# Minibinder mutations against a YceI-like protein

The target is a lipid/polyisoprenoid-binding YceI-like domain-containing protein from Bacteroidota.

Target sequence: MSFPKAFAQGGKFSTSAGNTRFSSETPLENINADNKKCQAILNTANGEMAIRMNMRDFVFPNKLMQEHFNENYIESEKYPTATFTGKIDNAPDYAKNGQYDVSATGKFTVHGVTKERTLKGKMKVDGDKITITSNFEVPLTDHKIEVPQVVFVKIAQVIQVKTEYVLTAAKK

Starting binder sequence: SLEELLEELRRRYREAMREAPPEEYLFFKLALNVGEDAARSEDEEEAEAIVRIMIEMLERELREIRQ

The two are predicted to dock like this:
């Protein structure tokens, strides 16, 4: 076996192509938007992580919906990003490949309002690749996001969020 | 103050970039950007907390690089 080092500088994982989906599901209308340019970092030595997404990168099925989202609801010119910064609560043994149930606790900021959240998900460890998936809910009122009752916008008051981030190890 | 913390974050970032290998630059750049984004928060105390978390993250990464 001709390797190397046992990851002397291991522990840092990142991506700039993470996927986040927002879903607003009501009896009258279902709205989904995808952002495939989310950035994430994870240091497996201590479980610290951060996620950053540009709100203007969310793609809606309808251009008018996208304009309303950015201009009227999230106010993306004033609050251009959403972020999470926190720690993995129950880190697995990263030396062992496998799939693990995990949670992360930290500060979640959207629309300029920060709340502490514990986000539950799954982590797949596969050598120098870590895939994190999660599903969680975000109440609009927690982040002071106001949605008027008009014909064009039937938006759920609790948004479903799904993520899939494939992070890769920092290597030479 | 928030401004003082942001200046400290920027200083730590510059120190990290001088010492870090290129493959880790995204890690440090994202930490800086998250801290800078926090300045747009409506709640200055939460913004300061986020910036402190990013400063601590950079300091920890610097210690790991130096080992």
């Amino acid at each position: 076996m001709s390797f190397p080092k046992a990851f002397a500088q291991g522990g840092k994982f990142s991506t700039s192509a993470g996927n986040t989906r927002f879903s607003s599901e009501t009896p009258l209308e279902n709205i989904n938007a995808d952002n495939k340019k989310c950035q994430a970092i994870l240091n497996t030595a201590n479980g610290e992580m951060a996620i950053r997404m540009n709100m203007r990168d969310f793609v809606f099925p309808n251009k008018l919906m996208q304009e309303h989202f950015n201009e009227n609801y999230i106010e993306s010119e004033k609050y251009p990003t959403a972020t999470f910064t926190g720690k993995i609560d129950n880190a697995p043994d990263y030396a062992k490949n496998g799939q693990y149930d995990v949670s992360a606790t930290g500060k979640f900021t959207v629309h300029g309002v920060t709340k502490e959240r514990t986000l539950k998900g799954k982590m797949k460890v596969d050598g120098d690749k870590i895939t994190i998936t999660s599903n969680f809910e975000v109440p609009l009122t927690d982040h002071k996001i106001e949605v008027p009752q008009v014909v064009f916008v039937k938006i759920a008051q609790v948004i479903q969020v799904k993520t899939e981030y494939v992070l890769t190890a920092a290597k030479k | 103050s928030l401004e003082e913390l942001l200046e400290e974050l920027r200083r730590r970032y510059r120190e990290a970039m001088r010492e870090a290998p290129p493959e880790e630059y995204l890690f440090f750049k994202l930490a800086l950007n998250v801290g800078e984004d926090a300045a747009r928060s409506e709640d200055e105390e939460e913004a300061e907390a986020i910036v402190r978390i990013m400063i601590e993250m950079l300091e920890r990464e610097l210690r790991e690089i130096r080992q």

All structures and binding changes described here are computed predictions, not experimental observations.

## The target's Ser14 strand and Gly112 loop

Trial 1. The starting binder is the first incumbent, meaning the best design so far. Does mutating it with p.Leu26Tyr + p.Ile50Asp + p.Ile53Val damage binding?

Result: It does; predicted binding suffers greatly. In the incumbent, Leu26 on helix 2 touches target Ser14, while on helix 3 Ile50 meets target Thr85 and Lys107, and Ile53 also meets Lys107. The variant cannot be placed reliably, so no single mutation can be blamed.

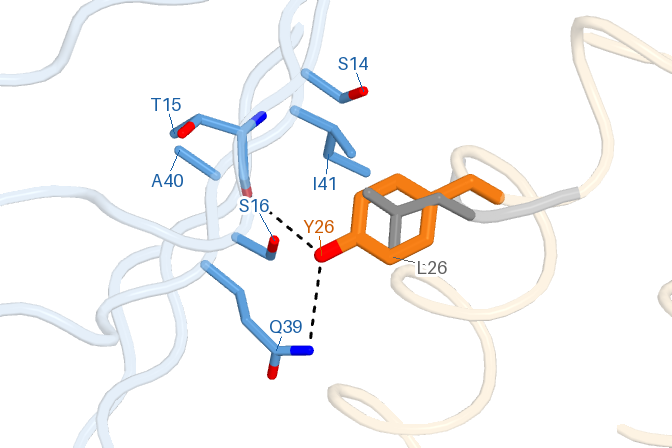
Binder p.Leu26Tyr near target Ser14, Gln39 and Ile41, with the old side chain gray, the new one orange and target residues blue. Each close-up shows one of several predicted models, with close polar atoms joined by dashes; the text counts only contacts that most of the models share.

Trial 2. Does binding rise after p.Ser41Gln?

Result: Yes, it is predicted to rise sharply. Ser41, on helix 2, hydrogen-bonds to the backbone of target Gly112. Glutamine instead rests against Gly112 and hydrogen-bonds to target Thr114. The longer polar side chain probably spans this gap better, even though binder Glu42 loses its hydrogen bonds to target Tyr79 and Gly112. This variant becomes the incumbent.

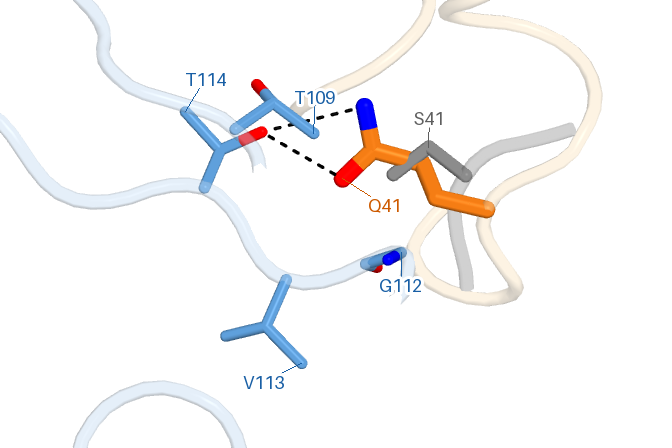
Binder p.Ser41Gln beside target Gly112 and Thr114.

Trial 3. What is the effect of p.Leu26Val + p.Glu42Arg + p.Glu61Lys on binding?

Result: Strongly negative, by prediction. The incumbent's Leu26 touches target Ser14 and Thr15, its loop residue Glu42 forms a salt bridge with target Lys78, and Glu61 on helix 3 forms one with target Lys12. The variant has no dependable placement, though putting positive charges opposite both lysines is a plausible cause.

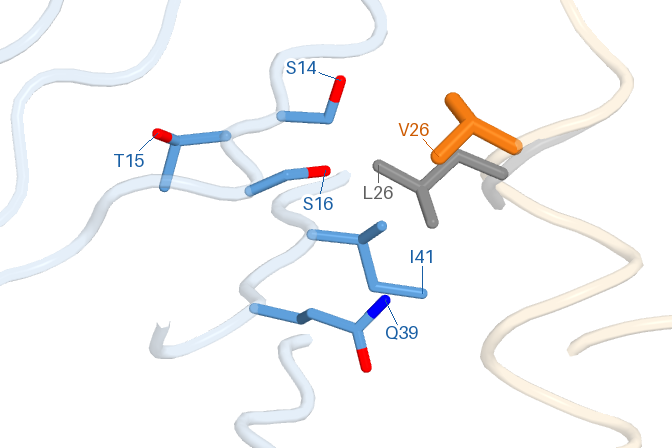
Binder p.Leu26Val near target Ser14 and Thr15.

Trial 4. Does p.Glu24His + p.Glu42Arg + p.Glu46Arg damage binding?

Result: It does; modelled binding suffers badly. His24 on helix 2 still touches target Lys12 but loses the salt bridge. Arg46 on helix 3 likewise keeps target Thr114 but loses the bridge to Lys107. Arg42 trades target Lys78 for a bridge to Glu75 and hydrogen bonds to Tyr79, His111 and Gly112. These gains do not rescue the design, perhaps because it has become more positive against a lysine-rich surface.

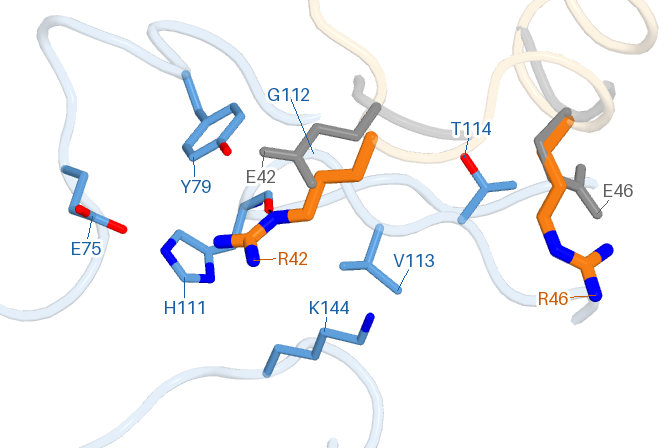
Binder p.Glu42Arg + p.Glu46Arg among target Glu75, Tyr79, His111 and Thr114.

## Along binder helices 2 and 3

Trial 5. Does binding rise after p.Leu26Ile + p.Asp37Glu + p.Arg60Lys?

Result: No, it is predicted to fall steeply. Ile26 keeps target Ser14 and exchanges Thr15 for Ile41, while Lys60 preserves the salt bridge with target Glu48. On helix 2, Glu37 retains the hydrogen bond to target Thr81 but loses aspartate's bridge to Arg52, which binder Val34 also stops touching. Disruption around Arg52 is a likely contributor: the same charge on a longer side chain need not reach the same partner.

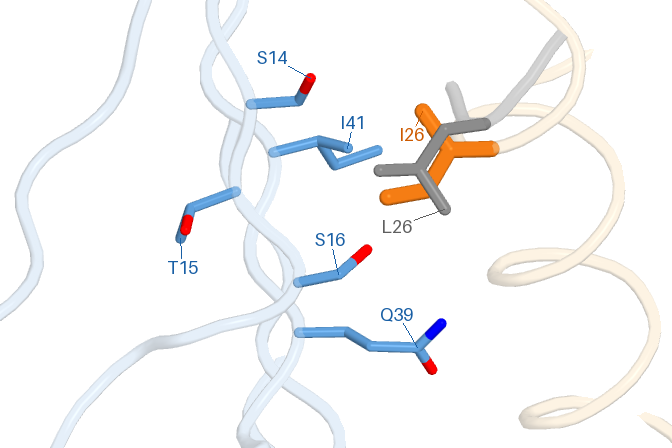
Binder p.Leu26Ile near target Ser14, Thr15 and Ile41.

Trial 6. What is the effect of p.Ile50Val on binding?

Result: Negative, in the model. Both side chains touch target Lys107, so the contacts do not explain the decline. Valine is one carbon smaller and may fill the space less well.

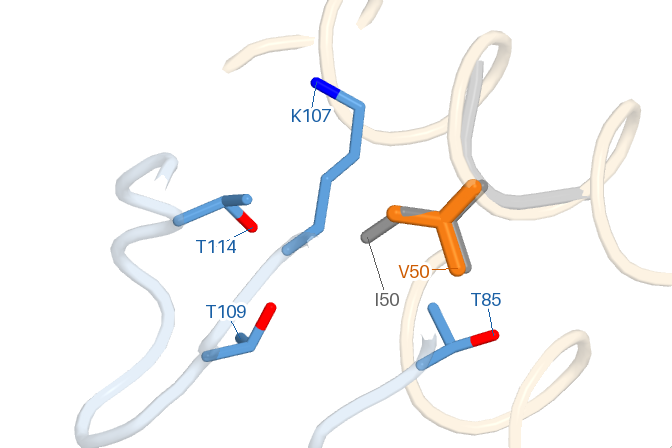
Binder p.Ile50Val near target Thr85 and Lys107.

Trial 7. Does p.Leu30Trp + p.Arg40Tyr + p.Met54Ala damage binding?

Result: It does; the expected loss is large. The incumbent's Leu30 nestles among target Gln39, Ala40, Ile41, Ala50 and Arg52. Its Arg40 hydrogen-bonds to the backbone of target Lys78 and touches Pro80, and its Met54 covers target Thr85. The variant's position is uncertain. Tryptophan may crowd an enclosed site, but the other mutations could matter as much.

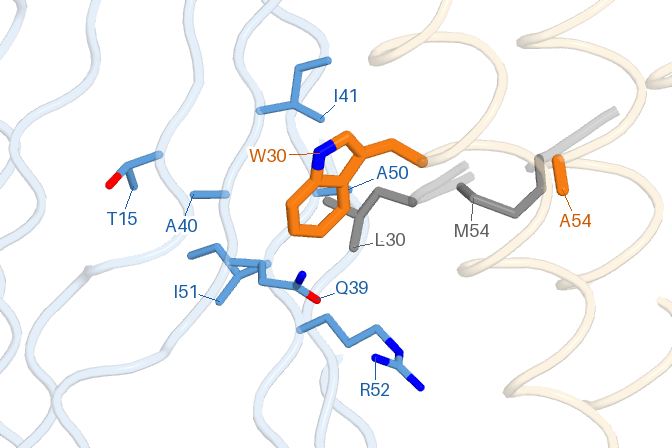
Binder p.Leu30Trp + p.Met54Ala, with target Gln39, Ile41, Ala50 and Arg52.

Trial 8. Does binding rise after p.Leu26Asp + p.Arg60Lys + p.Glu64Asn?

Result: No, predicted binding falls a long way. The binder docks differently, with Asp26 leaving target Ser14 and Thr15 to touch Thr85 and form a salt bridge with Lys107. Helix 3 positions 60 and 64, formerly bridged to target Glu48 and Lys12 respectively, now only graze the surface. The new salt bridge belongs to another arrangement and says little about what suits the original site.

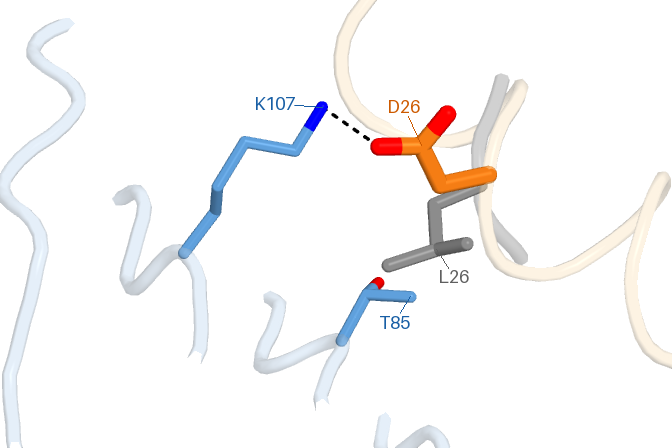
Binder p.Leu26Asp near target Thr85 and Lys107, with the old binder laid onto the new pose.

## The target strands facing binder positions 26 and 34

Trial 9. What is the effect of p.Leu26Phe + p.Val34Ile + p.Glu61Leu on binding?

Result: Positive, by prediction. Phe26 keeps target Ser14 and Thr15 and extends to Ser16, Gln39 and Ile41. Ile34 adds target Thr85 to valine's partners, Arg52 and Thr83. Leu61 still touches target Lys12, giving up that salt bridge and a hydrogen bond to Asn43 but removing a negative charge close to Glu48. Broader nonpolar coverage and less repulsion may both help, though their shares cannot be separated. All three mutations enter the incumbent.

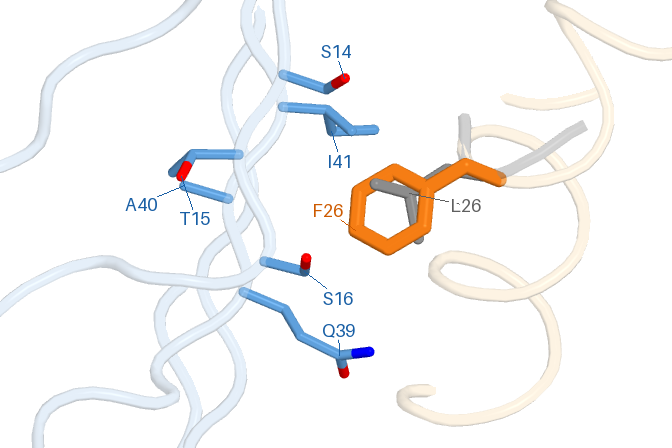
Binder p.Leu26Phe against target Ser14, Thr15, Ser16, Gln39 and Ile41.

Trial 10. Does p.Ile34Ala + p.Gln41Met + p.Met57Phe damage binding?

Result: It does; computed binding suffers severely. Alanine removes most of the side chain covering target Arg52, Thr83 and Thr85, and methionine cannot reproduce Gln41's hydrogen bond to target Thr114. Phenylalanine adds a rigid ring on helix 3, where Met57 only brushes the target around Glu48 and Met49. Without a trustworthy complex, each remains just a possible cause.

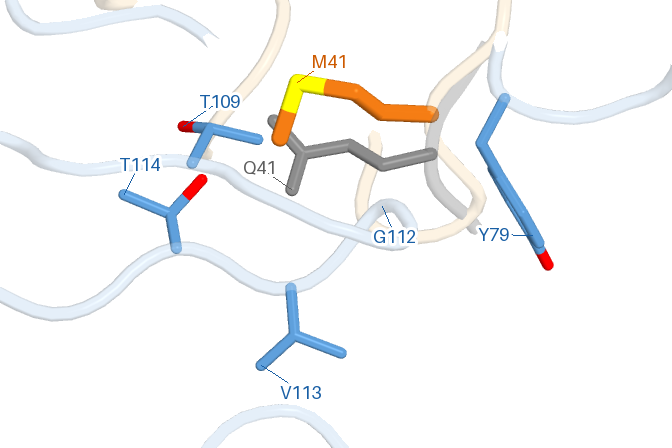
Binder p.Gln41Met near target Gly112 and Thr114.

Trial 11. Does binding rise after p.Phe26Gln?

Result: No, it falls in the prediction. Glutamine hydrogen-bonds to target Ser14 but gives up the ring's broad contact, which extends over Thr15, Ser16, Gln39 and Ile41. This lone mutation suggests that covering the patch is worth more than the hydrogen bond, although much of the patch is polar.

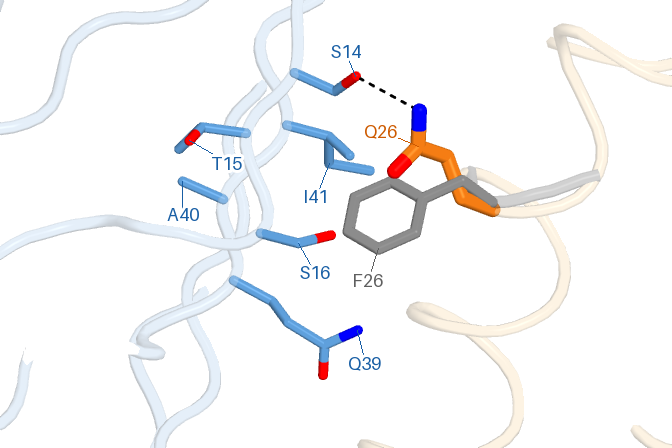
Binder p.Phe26Gln near target Ser14, Gln39 and Ile41.

Trial 12. What is the effect of p.Ile34Tyr + p.Gln41Leu + p.Met57Leu on binding?

Result: Strongly negative, in the model. Tyrosine may be too large for Ile34's place against target Arg52, Thr83 and Thr85. Leu41 cannot hydrogen-bond to target Thr114 through its side chain, and Leu57 reshapes a marginal contact. No convincing complex emerges to distinguish these explanations.

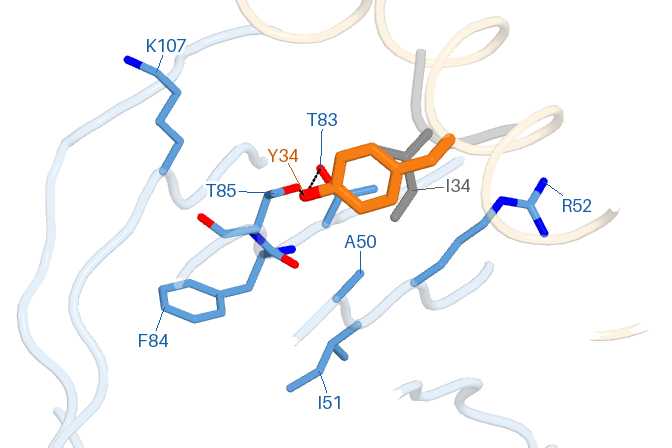
Binder p.Ile34Tyr near target Arg52, Thr83 and Thr85.

## Around target Lys107 and Arg52

Trial 13. Does p.Glu46Trp damage binding?

Result: It does; predicted binding suffers heavily. Tryptophan lies against target Lys107 and Thr114, but glutamate's salt bridge to the lysine is gone. The site appears to prefer a smaller, acidic side chain, although this mutation cannot separate size from charge.

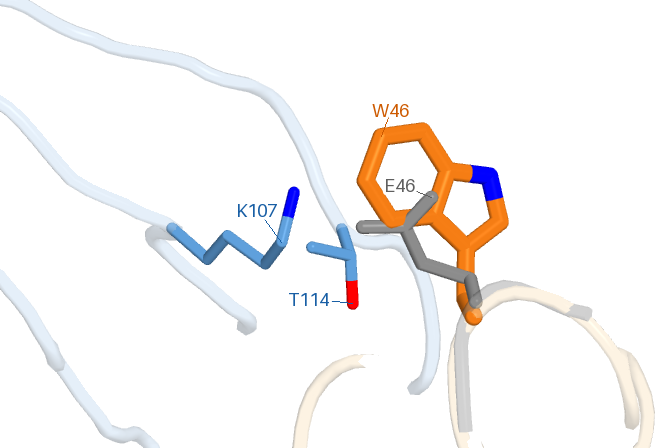
Binder p.Glu46Trp beside target Lys107 and Thr114.

Trial 14. Does binding rise after p.Gln41Ser + p.Glu46Leu + p.Met54Ser?

Result: No, it is expected to fall sharply. The variant shortens the side chain reaching target Thr114, removes the acid facing Lys107 and shrinks the residue covering Thr85. Its placement is unresolved. Trial 2 makes the return to Ser41 a likely contributor, without clearing the other mutations.

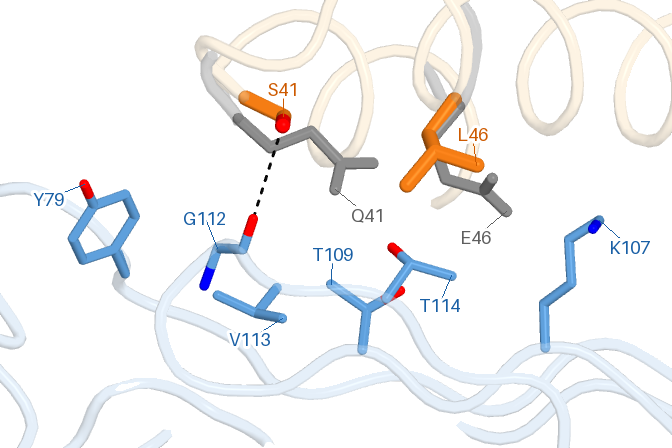
Binder p.Gln41Ser + p.Glu46Leu near target Lys107, Gly112 and Thr114.

Trial 15. What is the effect of p.Phe26Asn + p.Asp37Lys + p.Arg60Tyr on binding?

Result: Strongly negative, as computed. The variant removes the ring over the target's Ser14 patch, reverses the charge facing target Arg52 and removes the positive partner of target Glu48. The model cannot settle where it sits, and any of these changes could contribute.

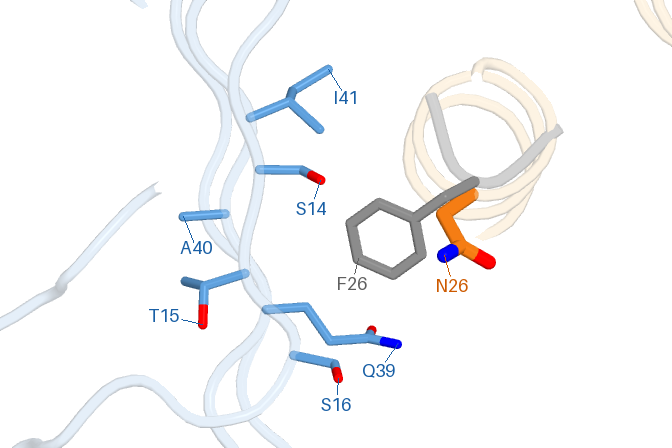
Binder p.Phe26Asn near target Ser14, Gln39 and Ile41, with the variant laid onto the earlier design's pose.

Trial 16. Does p.Ile53Ala damage binding?

Result: It does not; predicted binding is about the same. Isoleucine touches target Lys107, whereas alanine makes no consistent contact, so that interaction seems to add little. The incumbent keeps Ile53.

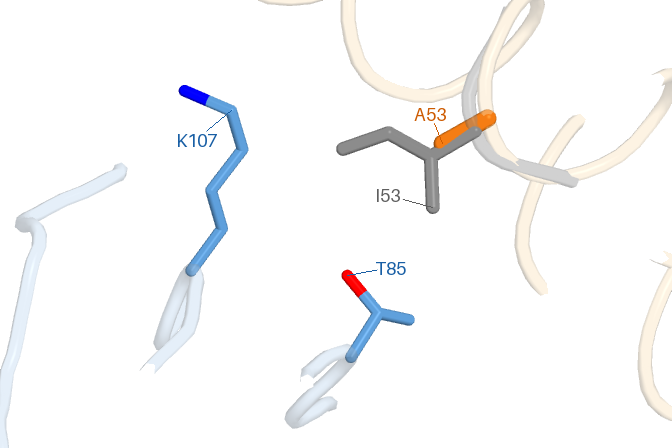
Binder p.Ile53Ala near target Thr85 and Lys107.

Trial 17. Does binding rise after p.Asp37Lys?

Result: No, modelled binding falls steeply. Asp37 forms a salt bridge with target Arg52 and a hydrogen bond with Thr81. With lysine there, no reliable complex is found, plausibly because repulsion replaces attraction. This mutation alone could account for trial 15, and trial 5 hints that aspartate's length matters along with its charge.

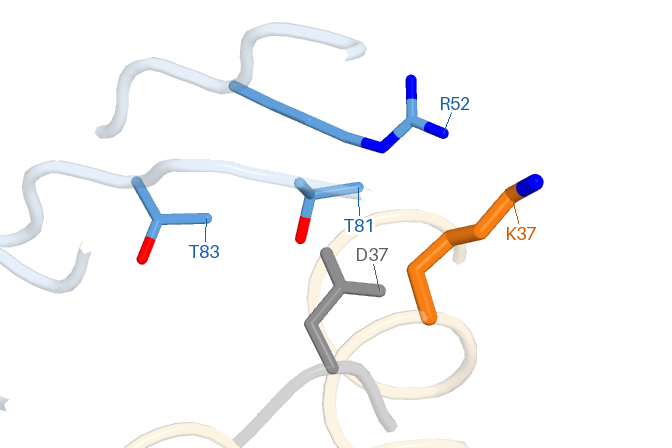
Binder p.Asp37Lys near target Arg52, Thr81 and Thr83.

Trial 18. What is the effect of p.Ala31Leu + p.Glu42Ala + p.Glu46Asp on binding?

Result: Positive, by prediction. On helix 2, Leu31 reaches target Ile41, where alanine has no lasting contact. Ala42 loses the salt bridge to target Lys78 and only skims Gly112 and Thr114. Asp46 keeps target Thr114 but no longer bridges to Lys107.

Meanwhile, binder Gln41 leaves target Gly112 and Thr114 to lie against Tyr79 and Pro80 and hydrogen-bond to the Thr81 backbone. The new hydrophobic contact and this rearrangement may outweigh the lost bridges, but no mutation is tested alone. All three are carried forward.

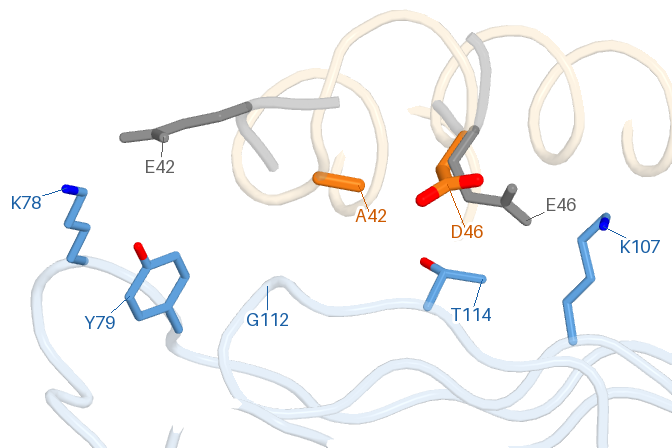
Binder p.Glu46Asp + p.Glu42Ala near target Lys78, Lys107, Gly112 and Thr114.

## The whole interface

The best design is the variant from trial 18, which differs from the start by p.Leu26Phe + p.Ala31Leu + p.Val34Ile + p.Ser41Gln + p.Glu42Ala + p.Glu46Asp + p.Glu61Leu. It is predicted to bind far better than the start, and its interface is modelled with confidence.

Final binder sequence: SLEELLEELRRRYREAMREAPPEEYFFFKLLLNIGEDAARQADEEDAEAIVRIMIEMLERLLREIRQ

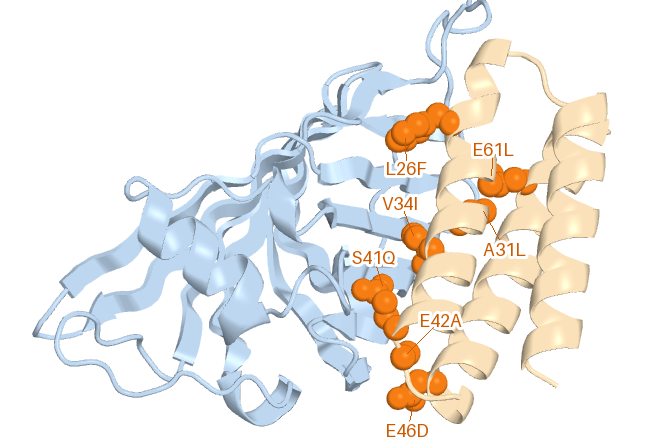
The whole final complex, with the target pale blue, the binder pale orange and side chains that differ from the start as orange spheres.

The predictions favor a nonpolar face on binder helix 2. Phe26 covers the target's Ser14 patch and joins Phe27, Leu30 and Leu31 around target Ile41, while Ile34 covers target Arg52, Thr83 and Thr85. Further along, they favor a short acid at binder position 37 for target Arg52 and Thr81, and a long polar glutamine at 41. Single mutations support Phe26, Asp37 and Gln41, whereas Leu31 and Ile34 appear only in combinations.

On binder helix 3, the predictions favor isoleucine over valine at 50 and an acid at 46, though its salt bridge seems dispensable. Position 53 tolerates alanine. The best design also places Leu61 against target Lys12 and retains salt bridges from binder Glu24 to target Lys12 and from binder Arg60 to target Glu48.

The clearest binder substitutions to avoid are lysine at 37, tryptophan at 46, glutamine at 26 and a return to serine at 41. Combined mutations also argue, less firmly, against bulky rings at 30 and 34 and against positive charges facing the target's lysines.